# Substitutions in an antibody Fv against a TF-B3 domain-containing protein

The target is a TF-B3 domain-containing protein from the Rosaceae. B3 domains are DNA-binding modules of plant transcription factors.

Target sequence: MERCEKELSPSDVNQRLAVTKGMLEFLPPIDPEHDVPVRVLDEMGKVYVFYLSCRQGKHRKPVFQSKQWRVFVKERGIAAGDVIYLWAEENAFHQTQYRIALLKMLFS

Starting Fv: VH: QVQLVQSGAEVKKPGASVKVSCKASGYDITKYTYHWVRQAPGQGLEWMGRILAGDGKTKYAPRLQDRVTMTRDTSTSTVYMELSSLRSEDTAVYYCARNGAGGMLYWGQGTTVTVSS VL: DVVMTQSPLSLPVTLGQPASISCKSSQSEGADLLQLFLNWFQQRPGQSPRRLIYEASKRDSGVPDRFSGSGSGTDFTLKISRVEAEDVGVYYCMQDLIPPYTFGQGTRLEIK

Backbone model:
């Protein structure tokens, strides 16, 4: 499965991560009654657990919920316009099924 | 089995346009990213751009962005690259490539485009 | 644009001997990420490119284990432990992290 690339919007940084159609191709199925844990390993070797959910209602999109996603955002200093890569990759040692990588668009 | 079959060789005059096709077989192309890479005679490889076949969003190499257009037709499982205002330095073999794990993994056979007066 | 610089550009090798190709990136900022986006391609005479290595060190299916990739930061290496006649061709490193994605100049491997 190829890597999914997403340029982060202000709401992706300040609220939750809107999950793309490409990400849904390899993420676990949405469960309308339960948040689905998604265990990811970043390029620094740190494990994060995000929760995949989709609120009911017209035009609602699946997301990684704010509580866990924003821990990652704050720890990595993510800003709008930064790019994440998300893909499926098993790691038995870390017990993760996904990888995440961050490209910072502005270094000074 | 992933297979990318490109259209045949083209001979063009300067100022013309060329449109190369890349047909994928046996699967839904809308899940994948397709790149175009060219190689002038005796030269290295140059990335031209890519298209996300799902929504048609493109990204082009800045050197070419004013002259290149990439499209797809999901009903025929085909991606296209069109290069306009051709010059002699556009003479090259043009490859399509699809992502796999990581980046570009599956390559078409190449299409020779010759631009001569 | 990120420049990928290969050395040597021409590599004559005696059959059965090792070969080593260097690839260096002009992009130092965020270099720890580059190894996840560093690829090696082989192009045999008259053929399309074939990917050998992705993520700096991962061999693709069907690639012989005499090929190995290594490196981190801005410096990467492709090694062939024992060169065979079928290895004749041009080898390219390539980064697909920062658009425009860029290839090295290529290293022409020949049997001497």
């Amino acid at each position: 499965m190829e890597r999914c690339e997403k340029e982060l919007s202000p709401s992706d940084v300040n609220q939750r991560l809107a999950v793309t159609k490409g990400m849904l191709e390899f993420l676990p199925p949405i469960d309308p009654e339960h948040d689905v844990p998604v265990r990811v390993l970043d390029e620094m070797g740190k494990v994060y657990v995000f929760y995949l959910s989709c609120r009911q209602g017209k035009h609602r999109k699946p997301v990684f919920q704010s509580k866990q996603w924003r821990v990652f955002v704050k720890e990595r200093g993510i800003a709008a316009g930064d790019v994440i890569y998300l893909w499926a990759e098993e790691n038995a040692f870390h017990q993760t099924q996904y990888r995440i990588a961050l490209l910072k668009m502005l270094f000074s | 089995q992933v297979q990318l079959v490109q259209s045949g060789a083209e001979v063009k005059k300067p100022g013309a346009s060329v449109k190369v096709s890349c047909k994928a077989s046996g699967y839904d192309i809308t899940k994948y990213t397709y790149h175009w890479v060219r190689q002038a005679p005796g030269q290295g490889l140059e990335w031209m751009g890519r298209i996300l076949a799902g929504d048609g969003k493109t990204k082009y190499a800045p050197r070419l962005q004013d002259r290149v257009t990439m499209t797809r037709d999901t009903s025929t499982s085909t991606v296209y690259m069109e290069l306009s205002s051709l010059r002699s330095e556009d003479t090259a073999v043009y490859y399509c490539a699809r992502n796999g794990a990581g980046g570009m993994l599956y390559w078409g056979q190449g299409t020779t485009v010759t631009v001569s007066s | 644009d990120v420049v990928m610089t290969q050395s040597p550009l021409s590599l004559p090798v005696t059959l059965g001997q090792p070969a080593s190709i260097s690839c260096k990136s002009s992009q130092s900022e965020g270099a720890d990420l580059l190894q996840l986006f560093l690829n090696w391609f082989q192009q045999r005479p008259g053929q399309s490119p074939r990917r050998l290595i992705y993520e700096a060190s991962k061999r693709d299916s069907g690639v012989p284990d005499r090929f190995s990739g290594s490196g981190s930061g801005t410096d990467f290496t492709l090694k062939i432990s024992r060169v065979e006649a079928e290895d004749v061709g041009v080898y390219y490193c390539m980064q697909d992290l920062i658009p425009p994605y860029t290839f090295g100049q290529g290293t022409r491997l020949e049997i001497k």

The site combines a charged N-terminal segment, including E2 and R3, with a strand surface carrying Y85, W87, A101 and L103. Acidic E25, E43 and E89 also belong to it. In the starting design, VH engages target E2 and E25, while VL covers R3 and the strands.

Binder residues are marked VH or VL and numbered sequentially along each chain. All complexes here are computer models, and every binding outcome is predicted from them rather than measured.

## VH G102S

There is reason to expect that VH G102S makes binding much weaker. This CDR-H3 glycine only grazes target R3, and serine does the same, so the contacts do not explain the loss. The loop may need a backbone conformation or a tight fit that glycine allows. The starting design remains the running best.

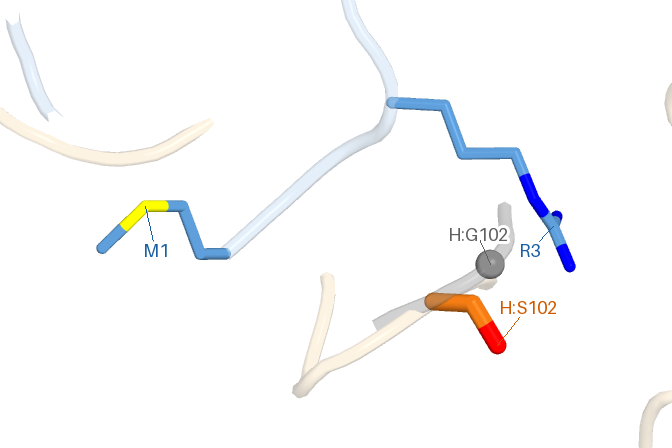
VH G102S near target M1 and R3, with the old side chain in gray, the new one in orange and target residues in blue. These views use one predicted model apiece and draw its polar contacts as dashes; only those that persist from model to model count as bonds in the text.

## VH N99S

VH N99S is expected to lower affinity sharply. The CDR-H3 asparagine rests against target E2, which VH T33 also holds through hydrogen bonding. The serine mutant cannot be placed on the target reliably. Serine is polar but shorter, and may fail to reach E2 or to support the loop. Asparagine stays.

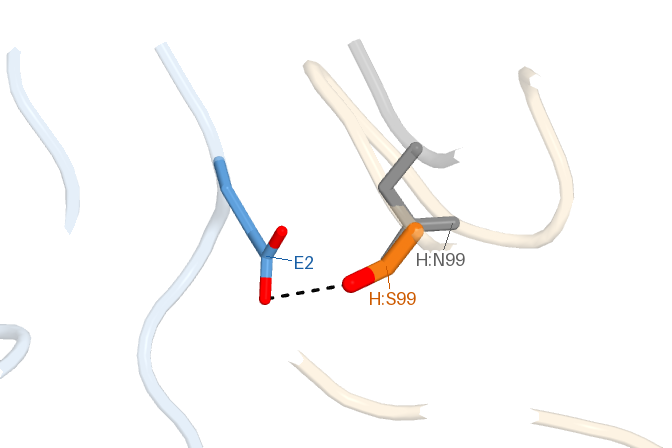
VH N99S beside target E2.

## VL G30N

When VL G30N is introduced into the running best, predicted binding improves. The CDR-L1 glycine makes no lasting contact, whereas asparagine lies against target L103 and hydrogen-bonds to the backbone of K104. The added side chain probably extends the interface along the end of this strand, where an amide can pair with exposed main chain. This mutant becomes the running best.

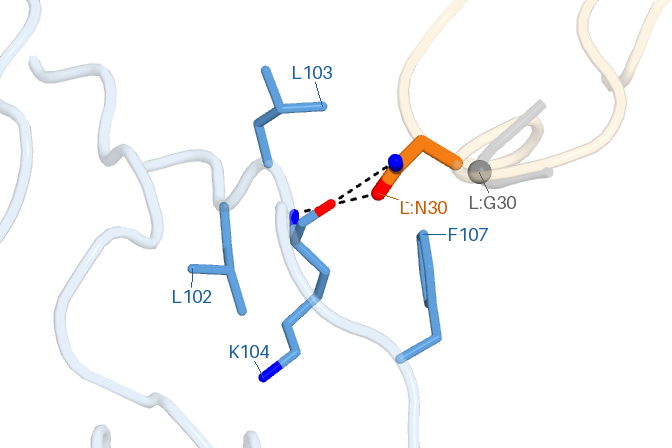
VL G30N with target L102, L103, K104 and F107.

## VH Y32H

With VH Y32H, the modelled interaction is essentially unaffected. Tyrosine and histidine at this CDR-H1 position both make only glancing contact with target E2, so exchanging the rings seems to gain or lose little. The running best keeps its tyrosine.

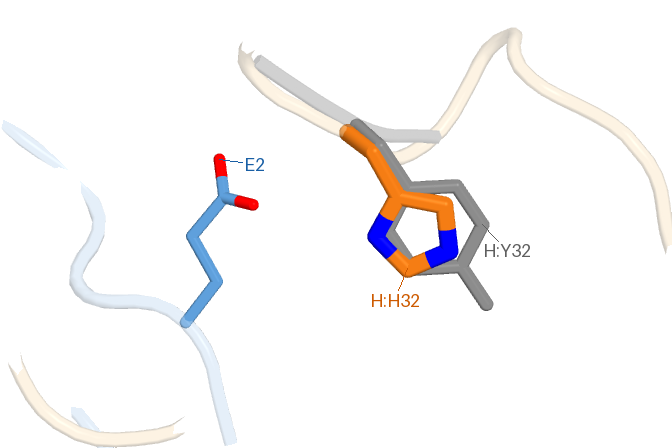
VH Y32H next to target E2.

## VL N30Y

The predicted effect of VL N30Y, judged against the running best, is about neutral. Tyrosine keeps the contact with target L103 and the hydrogen bond to the K104 backbone, and also reaches L106. Elsewhere, VL E55 gains a hydrogen bond to target W87. These additions bring no clear benefit, suggesting that the contacts shared by both side chains are the useful ones. Asparagine is retained.

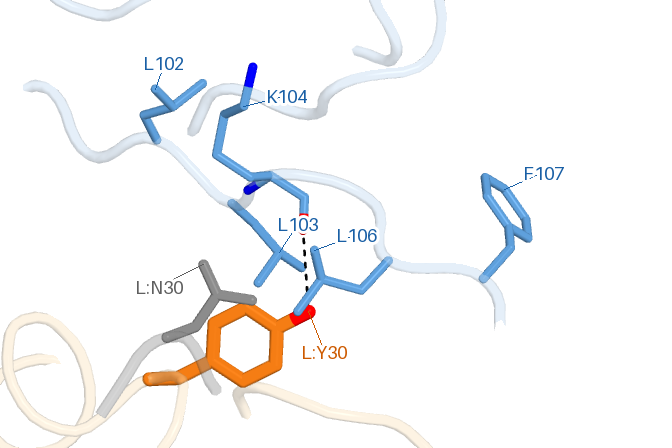
VL N30Y with target L103, K104, L106 and their neighbours.

## VL E29Y

Carrying VL E29Y, the binder forms a predicted interaction that roughly matches that of the running best. The CDR-L1 glutamate leans on target F107, while tyrosine leans on L106 instead. Trading one contact for another near the target's C-terminus appears to be an even exchange, and the substitution is not carried forward.

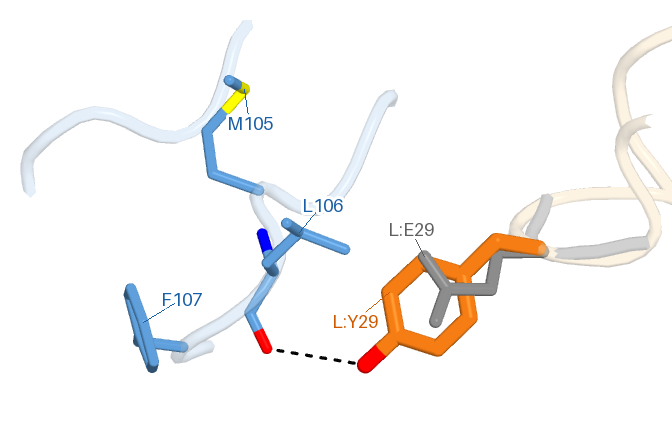
VL E29Y near target M105, L106 and F107.

## VL E55Y

There is reason to expect that VL E55Y makes binding far weaker. The CDR-L2 glutamate sits close to target E89, a potentially repulsive pairing. Tyrosine removes that charge but only brushes target R3, W87 and E89, and the salt bridge between VL K58 and target E89 disappears. The glutamate may be part of a wider charge network that a bulky neutral ring disrupts, so a like-charge pair should be judged together with its neighbours. Glutamate stays.

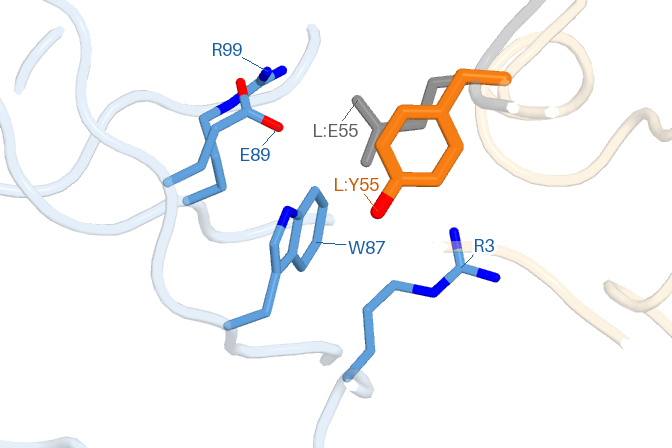
VL E55Y among target R3, W87, E89 and R99.

## VH G103A + VL F37K

VH G103A + VL F37K is expected to lower affinity greatly. In the running best, the CDR-H3 glycine lightly touches target R3, and the CDR-L1 phenylalanine sits against R3 and Y85. The mutant has no dependable bound model. Lysine would replace an aromatic surface with positive charge beside an arginine, and alanine could crowd CDR-H3, but their effects cannot be separated. Neither is kept.

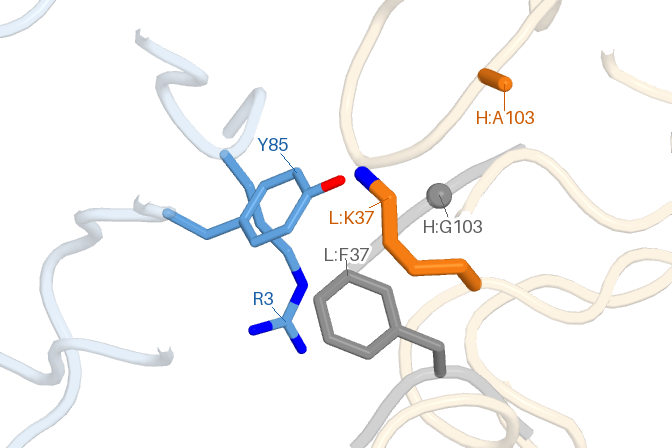
VH G103A + VL F37K with target R3 and Y85.

## VH Y32H + VL P99L

When VH Y32H + VL P99L is introduced, computed binding improves. Histidine, like tyrosine, only skims target E2, and neither proline nor leucine at the CDR-L3 position makes a persistent target contact. The contacts therefore leave the gain unexplained. Since VH Y32H alone is neutral on the same background, VL P99L appears to matter, either by itself or together with the histidine, perhaps through loop shape or packing between VH and VL. Both enter the running best.

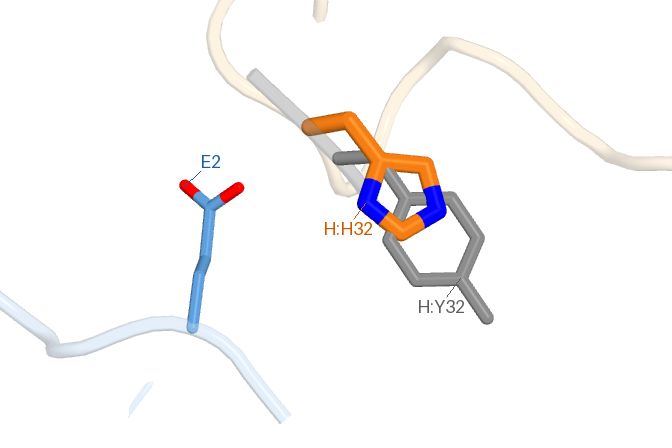
The VH Y32H substitution of this pair, beside target E2.

## VL L33A

With VL L33A, interaction with the target is predicted to be favoured. The CDR-L1 leucine contacts target E43, A101 and L103, and alanine keeps only E43. Other residues pick up contacts: VH H32 hydrogen-bonds to target E2, VL N30 settles against K104, and VL L36 reaches R99. Meanwhile target R3 loses its backbone hydrogen bond with VL L36 and a salt bridge with VL E55.

The smaller side chain plausibly lets the Fv seat itself better overall, even though it touches less of the target itself. This mutant becomes the running best.

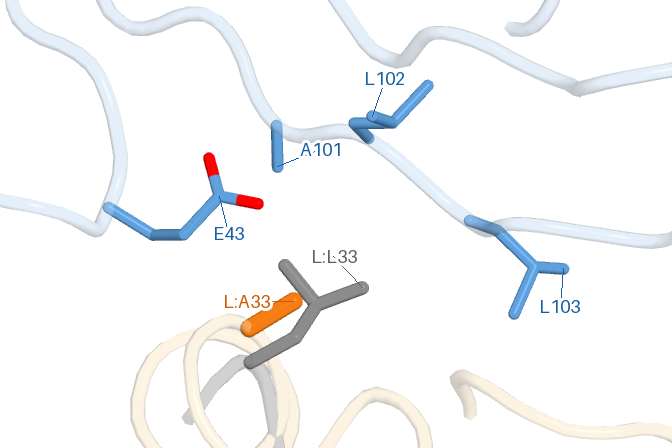
VL L33A with target E43, A101, L102 and L103.

## VL F37Y

The predicted effect of VL F37Y, judged against the running best, is a large reduction in binding. Phenylalanine now nestles among target R3, Y85, W87 and A101, and the tyrosine mutant yields no trustworthy arrangement on the target. The only addition is a hydroxyl, which probably lacks room or a hydrogen-bonding partner there. Phenylalanine stays.

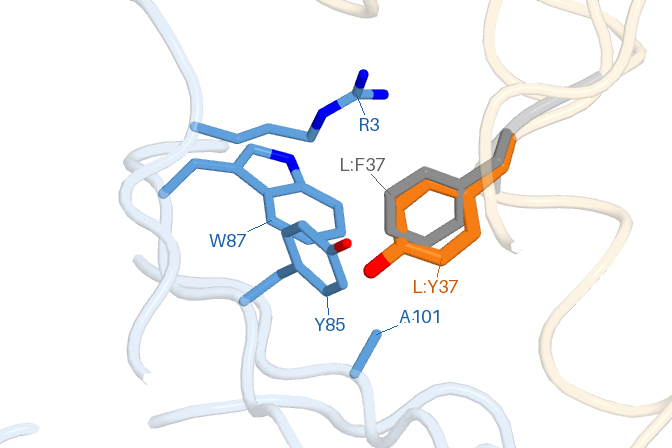
VL F37Y overlaid on the earlier design's pose, with target R3, Y85, W87 and A101.

## VH A101P

VH A101P is expected to leave affinity about intact. Alanine and proline both make marginal contact with target M1. This part of CDR-H3 seems to accept proline's backbone restriction without profiting from it. The running best is unchanged.

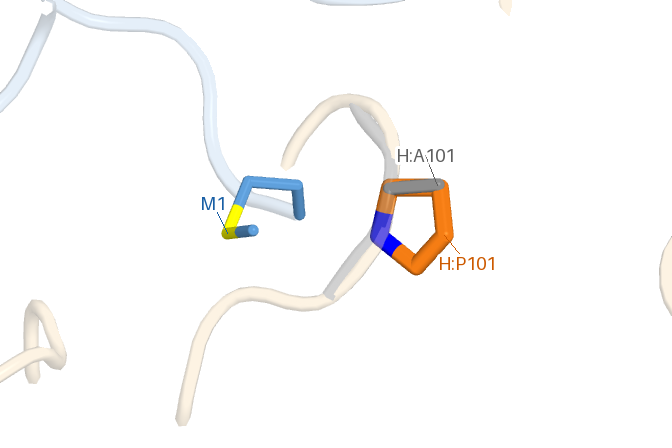
VH A101P beside target M1.

## VL L36H

Carrying VL L36H, the binder forms a modelled interaction much weaker than that of the running best. The CDR-L1 leucine fits against target E43, W87 and R99. Histidine stays against W87 and hydrogen-bonds to R99, but gives up the packing with E43 and R99. VL E55 also loses its hydrogen bond to target W87, while VL L97 gains a backbone hydrogen bond to Y85. The new polar contacts apparently cannot replace leucine's nonpolar fit, and leucine is kept.

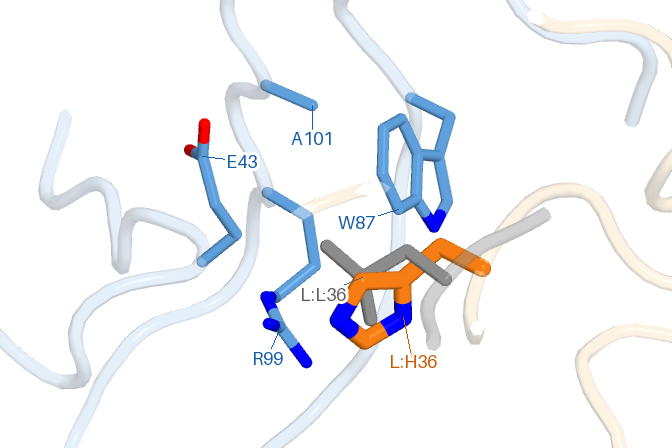
VL L36H with target E43, W87, R99 and A101.

## VL D96N

There is reason to expect that VL D96N makes binding weaker. The CDR-L3 aspartate forms a salt bridge with target R3, which asparagine reduces to a hydrogen bond. Backbone hydrogen bonds appear from VL L36 to target R3 and from VL L97 to Y85, but do not make up the difference. Because the side chains are so similar in shape, the lost charge is the likely cause. Aspartate stays.

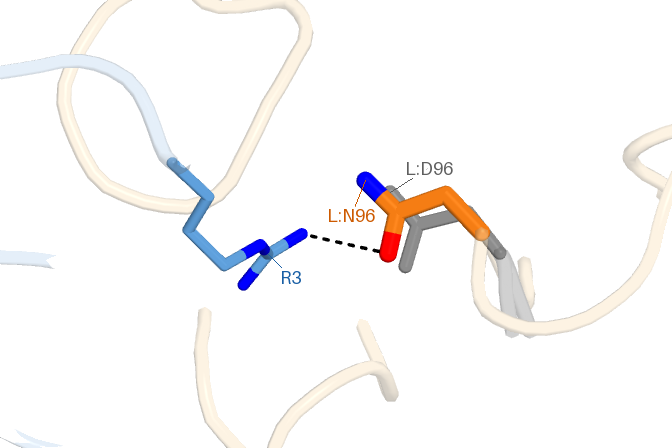
VL D96N facing target R3.

## VH G102D

When VH G102D is introduced into the running best, predicted binding declines. Where glycine grazes target R3, aspartate lands near the like-charged E89. Hydrogen bonds from VH H32 to target E2 and from VL E55 to W87 are lost, although VL L36 gains a backbone hydrogen bond to R3 and VL I98 meets L103. Repulsion may contribute, but uncharged serine also fares poorly here, which points to a need for glycine itself. The substitution is dropped.

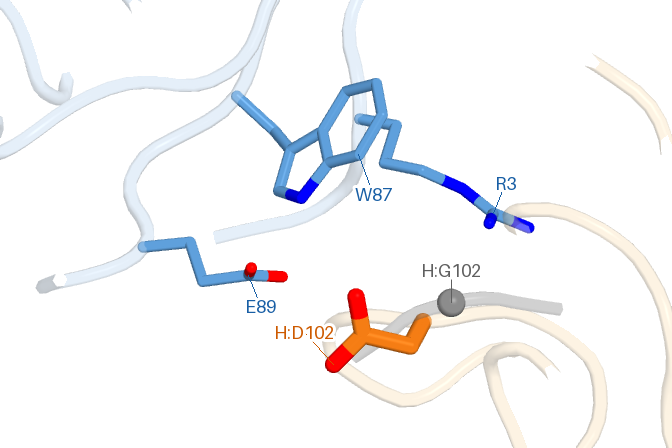
VH G102D with target R3, W87 and E89.

## The resulting design

The best design overall carries VH Y32H + VL G30N + VL L33A + VL P99L. It is predicted to bind far better than the start, and its interface is modelled with confidence.

Final Fv: VH: QVQLVQSGAEVKKPGASVKVSCKASGYDITKHTYHWVRQAPGQGLEWMGRILAGDGKTKYAPRLQDRVTMTRDTSTSTVYMELSSLRSEDTAVYYCARNGAGGMLYWGQGTTVTVSS VL: DVVMTQSPLSLPVTLGQPASISCKSSQSENADALQLFLNWFQQRPGQSPRRLIYEASKRDSGVPDRFSGSGSGTDFTLKISRVEAEDVGVYYCMQDLILPYTFGQGTRLEIK

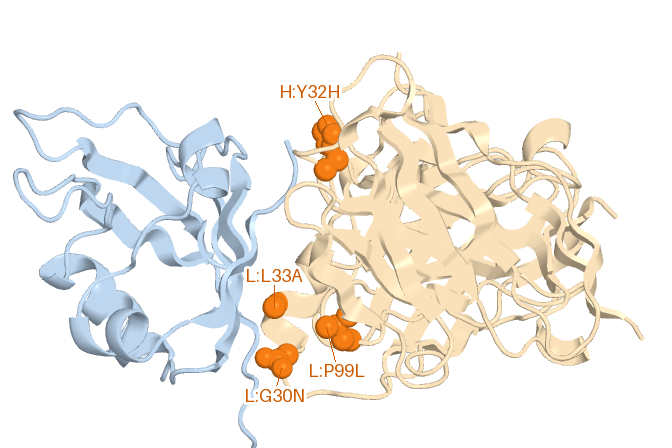
The whole final complex, with the target in pale blue, the binder in pale orange and side chains that differ from the start as orange spheres.

## What this target wants from a binder

On the strand surface around target Y85 and W87, the predictions favour closely fitted nonpolar side chains: phenylalanine at VL 37 and leucine at VL 36. Nearby they prefer alanine to leucine at VL 33, and a side chain at VL 30, asparagine or tyrosine, that touches target L103 and hydrogen-bonds to the K104 backbone.

At the target's N-terminus, they favour a negative charge at VL 96 opposite R3 and asparagine at VH 99 against E2. Leucine at VL 99 is favoured in combination with histidine at VH 32. The final model also has salt bridges from VH K31, VH R50 and VL K58 to target E25, E5 and E89 respectively, though no mutant tests those binder positions.

VL 29 and VH 101 tolerate the substitutions tried. The predictions argue against polar replacements at VL 36 or VL 37, neutralising VL D96, shortening VH N99, exchanging VL E55 for tyrosine, and adding a side chain at VH G102.